Scientist: The target is a DUF1643 domain-containing protein from the Terrabacteria group, possibly just one domain of it. These are the sequences.

Target: MLRNEVLTIKVSVDTRLVENSSGAVIDGEYRYSLWRIWEHTLPKVTFIMLNPSTADHLTDDPTLRRCVQFAKDWGYGSLEVVNLFAYRATNPNKLREALDPIGKDNDHYILQAVANSEKVILAWGVNGKLFRRDQAVLQLLLHANSTAICTIERTQNGHPRHPLYIAANKVPQPFYE

Starting minibinder: MIDLNSKDPKEVIVALQIAMIIAPQLDIEEVLEKFVKNIKKYSKKDLEYIKKAMSNYKKSDFAKRVIKEIEKELKKR

Backbone model:
């Protein structure tokens, strides 16, 4: 009852040409997952980013539009966005102030998204090191014997670069090696 | 919400894809049971179409189980 009241799922369906869907799993201040489906006969790609913004829950912002375009250019039919931290914050400093920036269900949603994806793109930027969360998630993915773990581009210090700072013509590269 | 009663196989595919995304919030056994309850209303062509789409989810236990139920139904026909 209380659990169900905090979970919001929005689904958009167009059946005339191509099945489409968009939505998010929102539980109070947390967004555990966001998805867009535009071609149900093609596989899914998952982006793991830093955290959701508060303006970002079901509308396409510049980052999501970039990720959708990447996914379409690479031949995928859907994308899912999950995050190192599920806490909705407009800037990384707010993550330091949160009592629980990760969210109780976040690891479960990360693993579910990865298990259902052809490819996983790490894109959380330099702030992924906060609380060593990047290392915790990398271990989680390793333990799960995960799908191809990729990045589009690394920062100078080796962090997986945020999608807004990457040229549109780039393609996924293995994160390891 | 998730509509597994639709006669349109495209809508069923999208519903199954969403079920895989929101699985932590669902009773996946109930979702599978509802799919199976409605499986006879789909033509062979539609079941093959659903199976093809689900084959994109190679590591998903749920997708494998959906495919297995489709194959089981087609074998009866």
């Amino acid at each position: 009852m209380l659990r169900n009241e905090v979970l919001t799922i929005k689904v958009s369906v167009d059946t005339r040409l191509v099945e489409n869907s968009s939505g998010a799993v929102i539980d109070g201040e947390y967004r555990y997952s966001l998805w867009r489906i535009w071609e149900h006969t093609l596989p899914k790609v998952t982006f793991i980013m830093l955290n959701p913004s508060t303006a970002d829950h079901l509308t396409d912002d510049p980052t999501l539009r970039r990720c959708v375009q990447f996914a379409k250019d690479w031949g995928y039919g859907s994308l899912e966005v999950v995050n190192l931290f599920a806490y909705r914050a407009t800037n990384p400093n707010k993550l330091r102030e949160a009592l629980d920036p990760i969210g109780k269900d976040n690891d479960h949603y990360i693993l579910q998204a990865v298990a259902n994806s052809e490819k996983v793109i790490l894109a959380w930027g330099v702030n992924g090191k906060l609380f060593r969360r990047d290392q915790a998630v990398l271990q989680l993915l390793l333990h799960a014997n995960s799908t191809a773990i990729c990045t589009i581009e690394r920062t100078q210090n080796g962090h997986p670069r945020h999608p807004l700072y990457i040229a549109a013509n780039k393609v996924p590269q293995p994160f390891y090696e | 919400m998730i509509d597994l009663n639709s006669k349109d196989p495209k809508e069923v595919i999208v519903a199954l894809q969403i079920a895989m995304i929101i699985a932590p919030q669902l009773d996946i056994e109930e979702v599978l049971e509802k799919f199976v309850k409605n499986i006879k209303k789909y033509s062979k062509k539609d079941l093959e179409y659903i199976k093809k789409a689900m084959s994109n989810y190679k590591k998903s236990d749920f997708a494998k189980r959906v495919i297995k139920e489709i194959e089981k139904e087609l074998k009866k026909r």

Where is the site?

Colleague: It spans strands bearing the target's Trp35 and Glu80, a loop from His40 to Pro43, and a helix including Tyr109, Gln112 and Asn116. Every structure and outcome here is computed, with nothing measured.

Scientist: The first trial is S60Y. The binder's Ser60, in a loop, hydrogen-bonds to the target's Asn116.

Colleague: Predicted affinity decreases sharply, and no reliable pose emerges. Tyrosine is probably too long to make serine's close hydrogen bond.

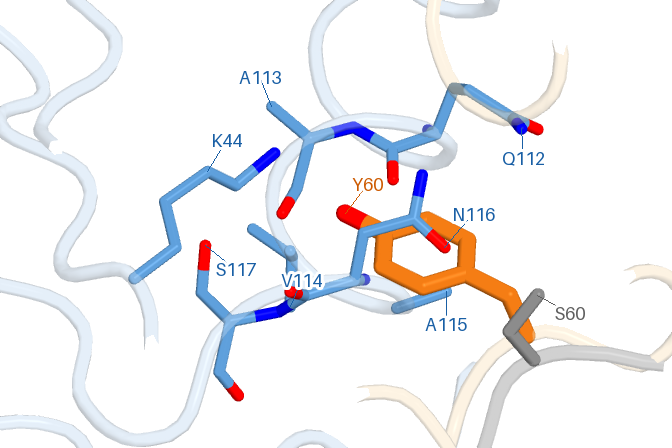
S60Y laid onto the earlier pose near target Gln112 and Asn116, with the old side chain gray, the new orange and target residues blue. These views use one predicted model apiece and draw its polar contacts as dashes; the text goes by what most predictions agree on, which may be fewer bonds.

Scientist: What about I21L? Ile21, in the binder's first helix, rests against the target's Trp35 and Glu80.

Colleague: It is predicted to bind far more weakly, with no dependable placement. Leucine is equally large but branches farther out, so shape likely matters here.

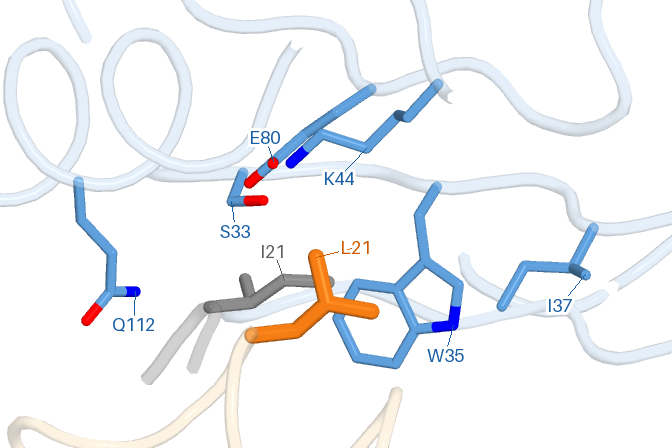
I21L beside target Trp35 and Glu80.

Scientist: And N56V? Asn56, in the binder's third helix, hydrogen-bonds to the backbone of target Thr41 and touches Pro43.

Colleague: That is expected to hurt badly. Valine meets the target's Thr41, Leu42 and Pro43, and contacts appear elsewhere, but these apparently cannot replace the lost hydrogen bond.

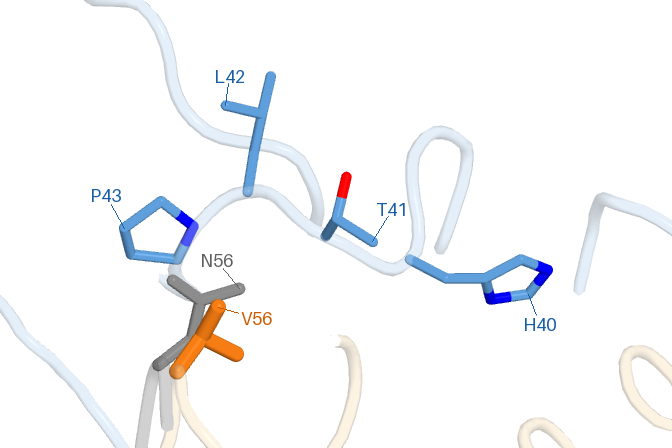
N56V beside target Thr41, Leu42 and Pro43.

Scientist: In the same helix, Tyr49 hydrogen-bonds to the target's His40 and leans on Thr41. What does Y49F do?

Colleague: It is predicted to impair binding severely, leaving the pose uncertain. Only the hydroxyl goes, so a wholly nonpolar ring may suit this polar spot poorly.

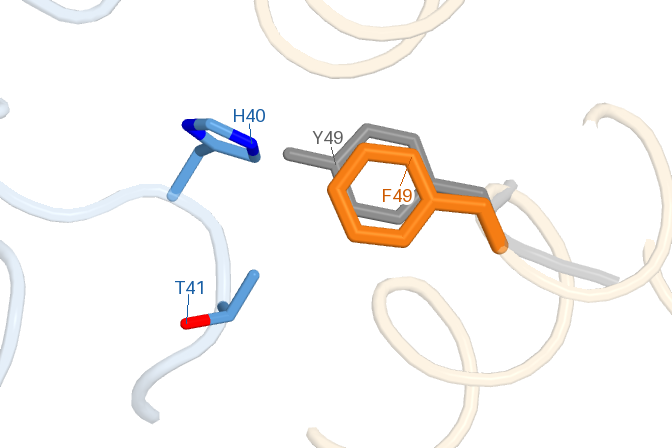
Y49F beside target His40 and Thr41.

Scientist: How about I13E? Ile13, in the first helix, also lies against the target's His40.

Colleague: Predicted affinity decreases. Glutamate hydrogen-bonds to His40, but the pose shifts. The binder's Lys10 and Val14 lose contacts, and its Gln17 loses a hydrogen bond to the His40 backbone, which probably outweighs the gain.

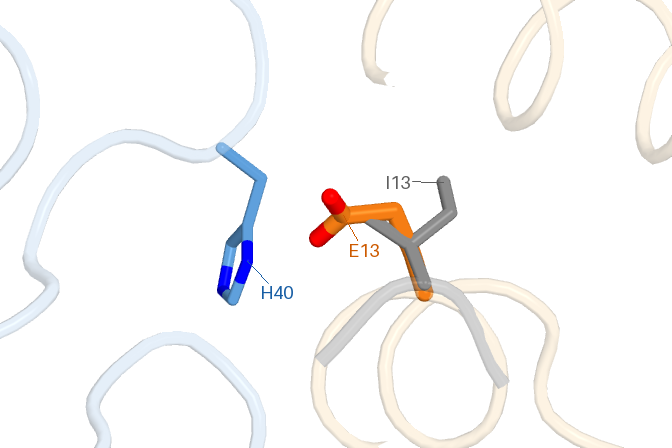
I13E beside target His40.

Scientist: Next is Y42F, at a binder loop residue with no lasting target contact.

Colleague: This is predicted to bind more tightly and becomes the parent sequence. Phenylalanine makes no steady contact either, while the binder's Ile22 trades the target's Ile9 for Val11. The contacts offer no clear explanation.

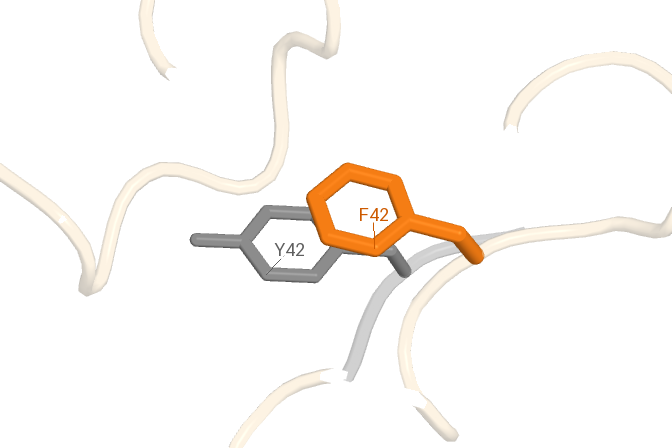
Y42F, with no target residue close enough to draw.

Scientist: And I67V? Ile67, in the binder's fourth helix, has no regular target contact.

Colleague: The change is expected to hurt. Valine also stays off the interface, so perhaps the missing carbon loosens the binder's own packing.

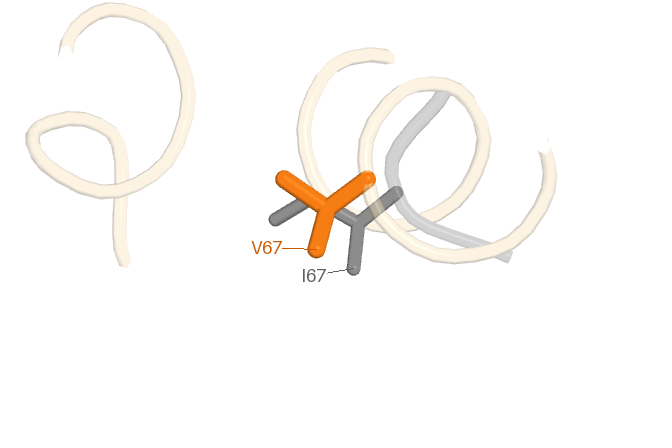
I67V, with no target residue close enough to draw.

Scientist: What happens with M20N? Met20, in the first helix, touches the target's Asn116 and hydrogen-bonds through its backbone to Gln112 and Asn116.

Colleague: Predicted affinity decreases steeply, and the binder cannot be placed with confidence. Asparagine keeps the backbone groups, but it is shorter, polar and less comfortable in a helix, which may unsettle those bonds.

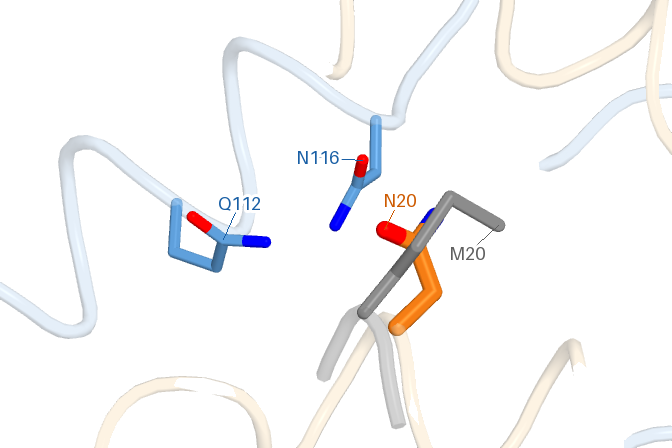
M20N beside target Gln112 and Asn116.

Scientist: D27K reverses a charge in a binder loop, where Asp27 forms a salt bridge with the target's Arg3.

Colleague: The variant is predicted to bind more weakly. Lysine finds no steady partner, and the binder's Val14 loses touch with target His40. Losing the bridge and bringing like charges together is the likely cost.

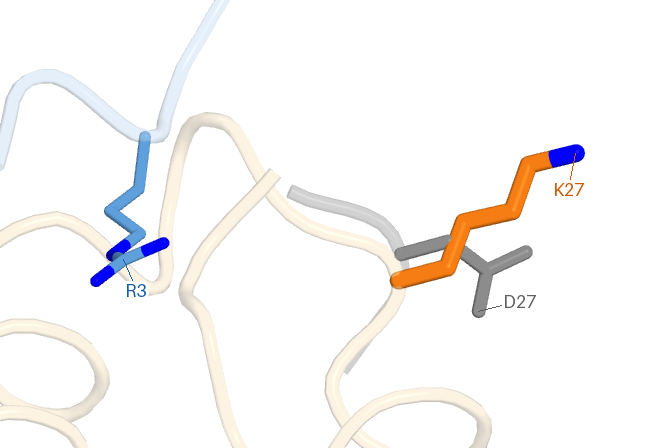
D27K near target Arg3.

Scientist: What about N56T, replacing the asparagine that bonds to the target's Thr41 backbone and touches Pro43?

Colleague: It is predicted to impair binding greatly. Like valine, threonine contacts Thr41, Leu42 and Pro43 without making that bond. Asparagine's amide seems to have a reach that both short, branched residues lack.

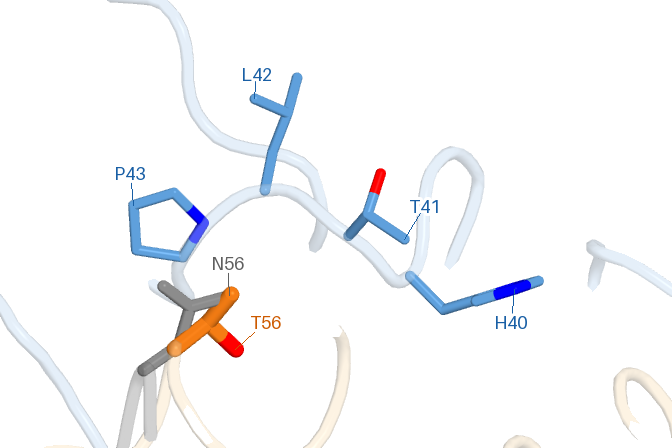
N56T beside target Thr41, Leu42 and Pro43.

Scientist: And I18A? Ile18, in the first helix, sits against the target's Val13 and Trp35.

Colleague: A large decrease in affinity is predicted, with no trustworthy pose. A lone methyl probably covers too little of this hydrophobic patch.

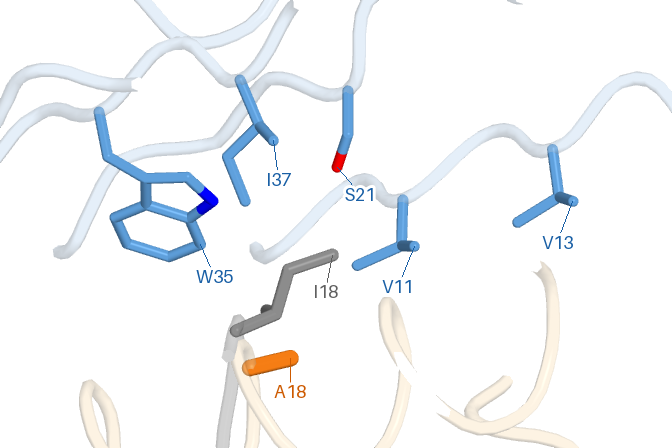
I18A near target Val13 and Trp35.

Scientist: One helical turn along, Ile22 meets the target's Val11, Val25 and Trp35. How does I22F fare?

Colleague: It is expected to hurt severely, and the placement becomes unreliable. The rigid ring may be too bulky for the space between those residues.

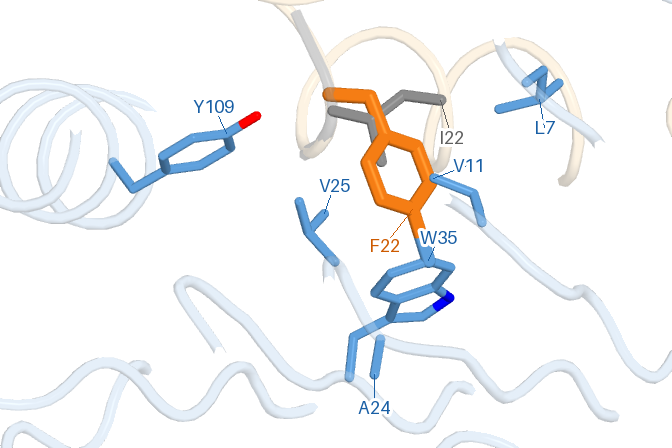
I22F among target Val11, Val25 and Trp35.

Scientist: Y49E replaces the tyrosine that bonds to the target's His40 and touches Thr41. What follows?

Colleague: Predicted affinity increases, making Y42F+Y49E the parent sequence. Glutamate only grazes His40, so tyrosine's hydrogen bond appears dispensable. Given the phenylalanine result, polarity may be what matters, though the contacts do not explain the gain.

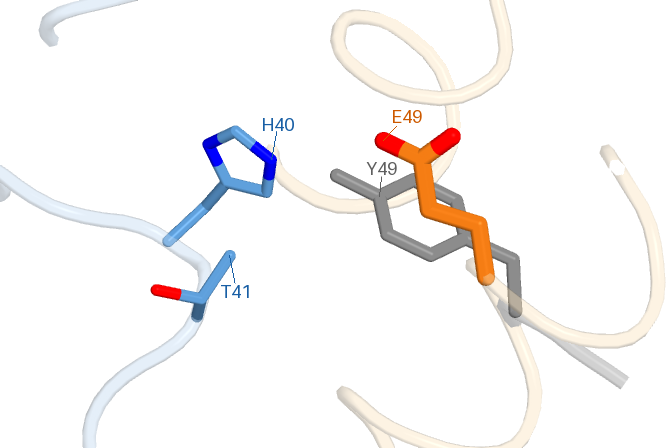
Y49E near target His40 and Thr41.

Scientist: What about A53E? Ala53, in the third helix, just brushes the target's His40.

Colleague: That is predicted to bind much more weakly, without a convincing pose. Glutamate may crowd the target's loop or repel the binder's nearby Glu49.

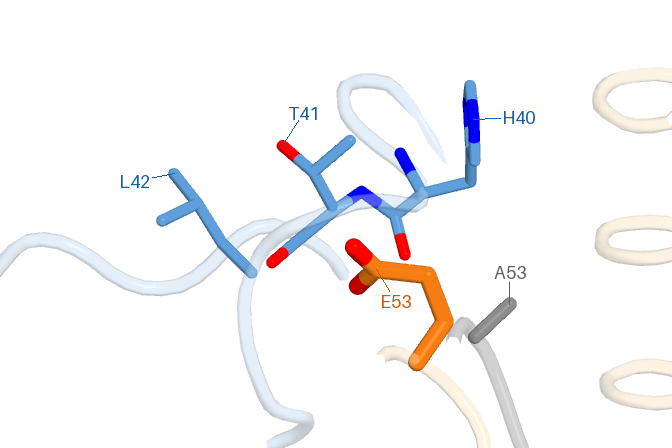
A53E beside target His40, Thr41 and Leu42.

Scientist: And I18V? In the current parent sequence, Ile18 contacts the target's Ser21 and Trp35.

Colleague: Predicted affinity is essentially unchanged, so isoleucine stays. Valine loses Ser21 but keeps Trp35, suggesting that it supplies enough nonpolar bulk where alanine does not.

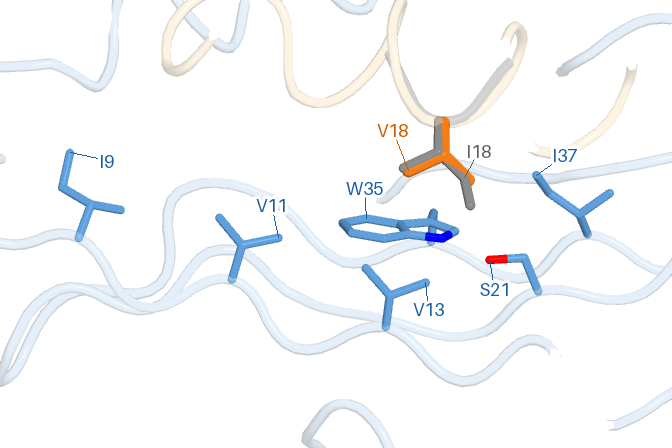
I18V near target Ser21 and Trp35.

Scientist: How about M1A? The binder's first residue lightly touches the target's Ile9 and Val11.

Colleague: It is expected neither to help nor to hurt, and methionine is retained. Alanine makes no lasting contact, so those touches probably contribute little.

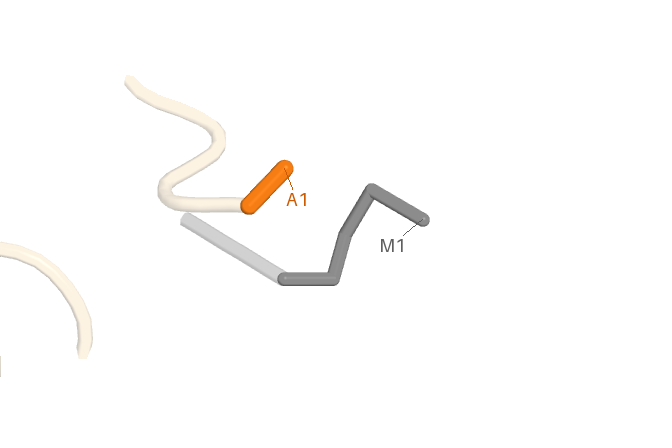
M1A, with no target residue close enough to draw.

Scientist: Which design comes out best?

Colleague: Y42F+Y49E, which has a confidently modelled interface and is predicted to bind far more tightly than the starting design.

Final sequence: MIDLNSKDPKEVIVALQIAMIIAPQLDIEEVLEKFVKNIKKFSKKDLEEIKKAMSNYKKSDFAKRVIKEIEKELKKR

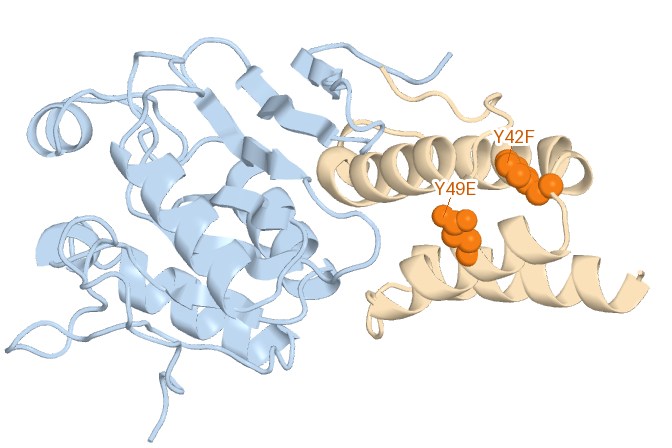
The final complex, with the target pale blue, the binder pale orange and the Y42F+Y49E side chains as orange spheres.

Scientist: So what does this target want from a binder?

Colleague: The predictions favor branched aliphatic side chains around the target's Trp35: isoleucine at binder positions 21 and 22, and isoleucine or valine at 18. Along the target's helix, they favor Met20 and Ser60 bonding to Asn116, while the binder's Pro24 and Gln25 meet Tyr109.

At the target's His40 loop, they favor the binder's Ile13 beside the histidine, backbone hydrogen bonds from Gln17 and Asn56, a small residue at 53, and glutamate at 49. Elsewhere in the binder, they prefer Asp27 opposite target Arg3, with Phe42 and Ile67 off the interface.

They argue against bulky rings at binder positions 22 and 60, a nonpolar ring at 49, alanine at 18, leucine at 21, asparagine at 20, glutamate at 13 or 53, a positive charge at 27, and trading Asn56's hydrogen bond for extra packing.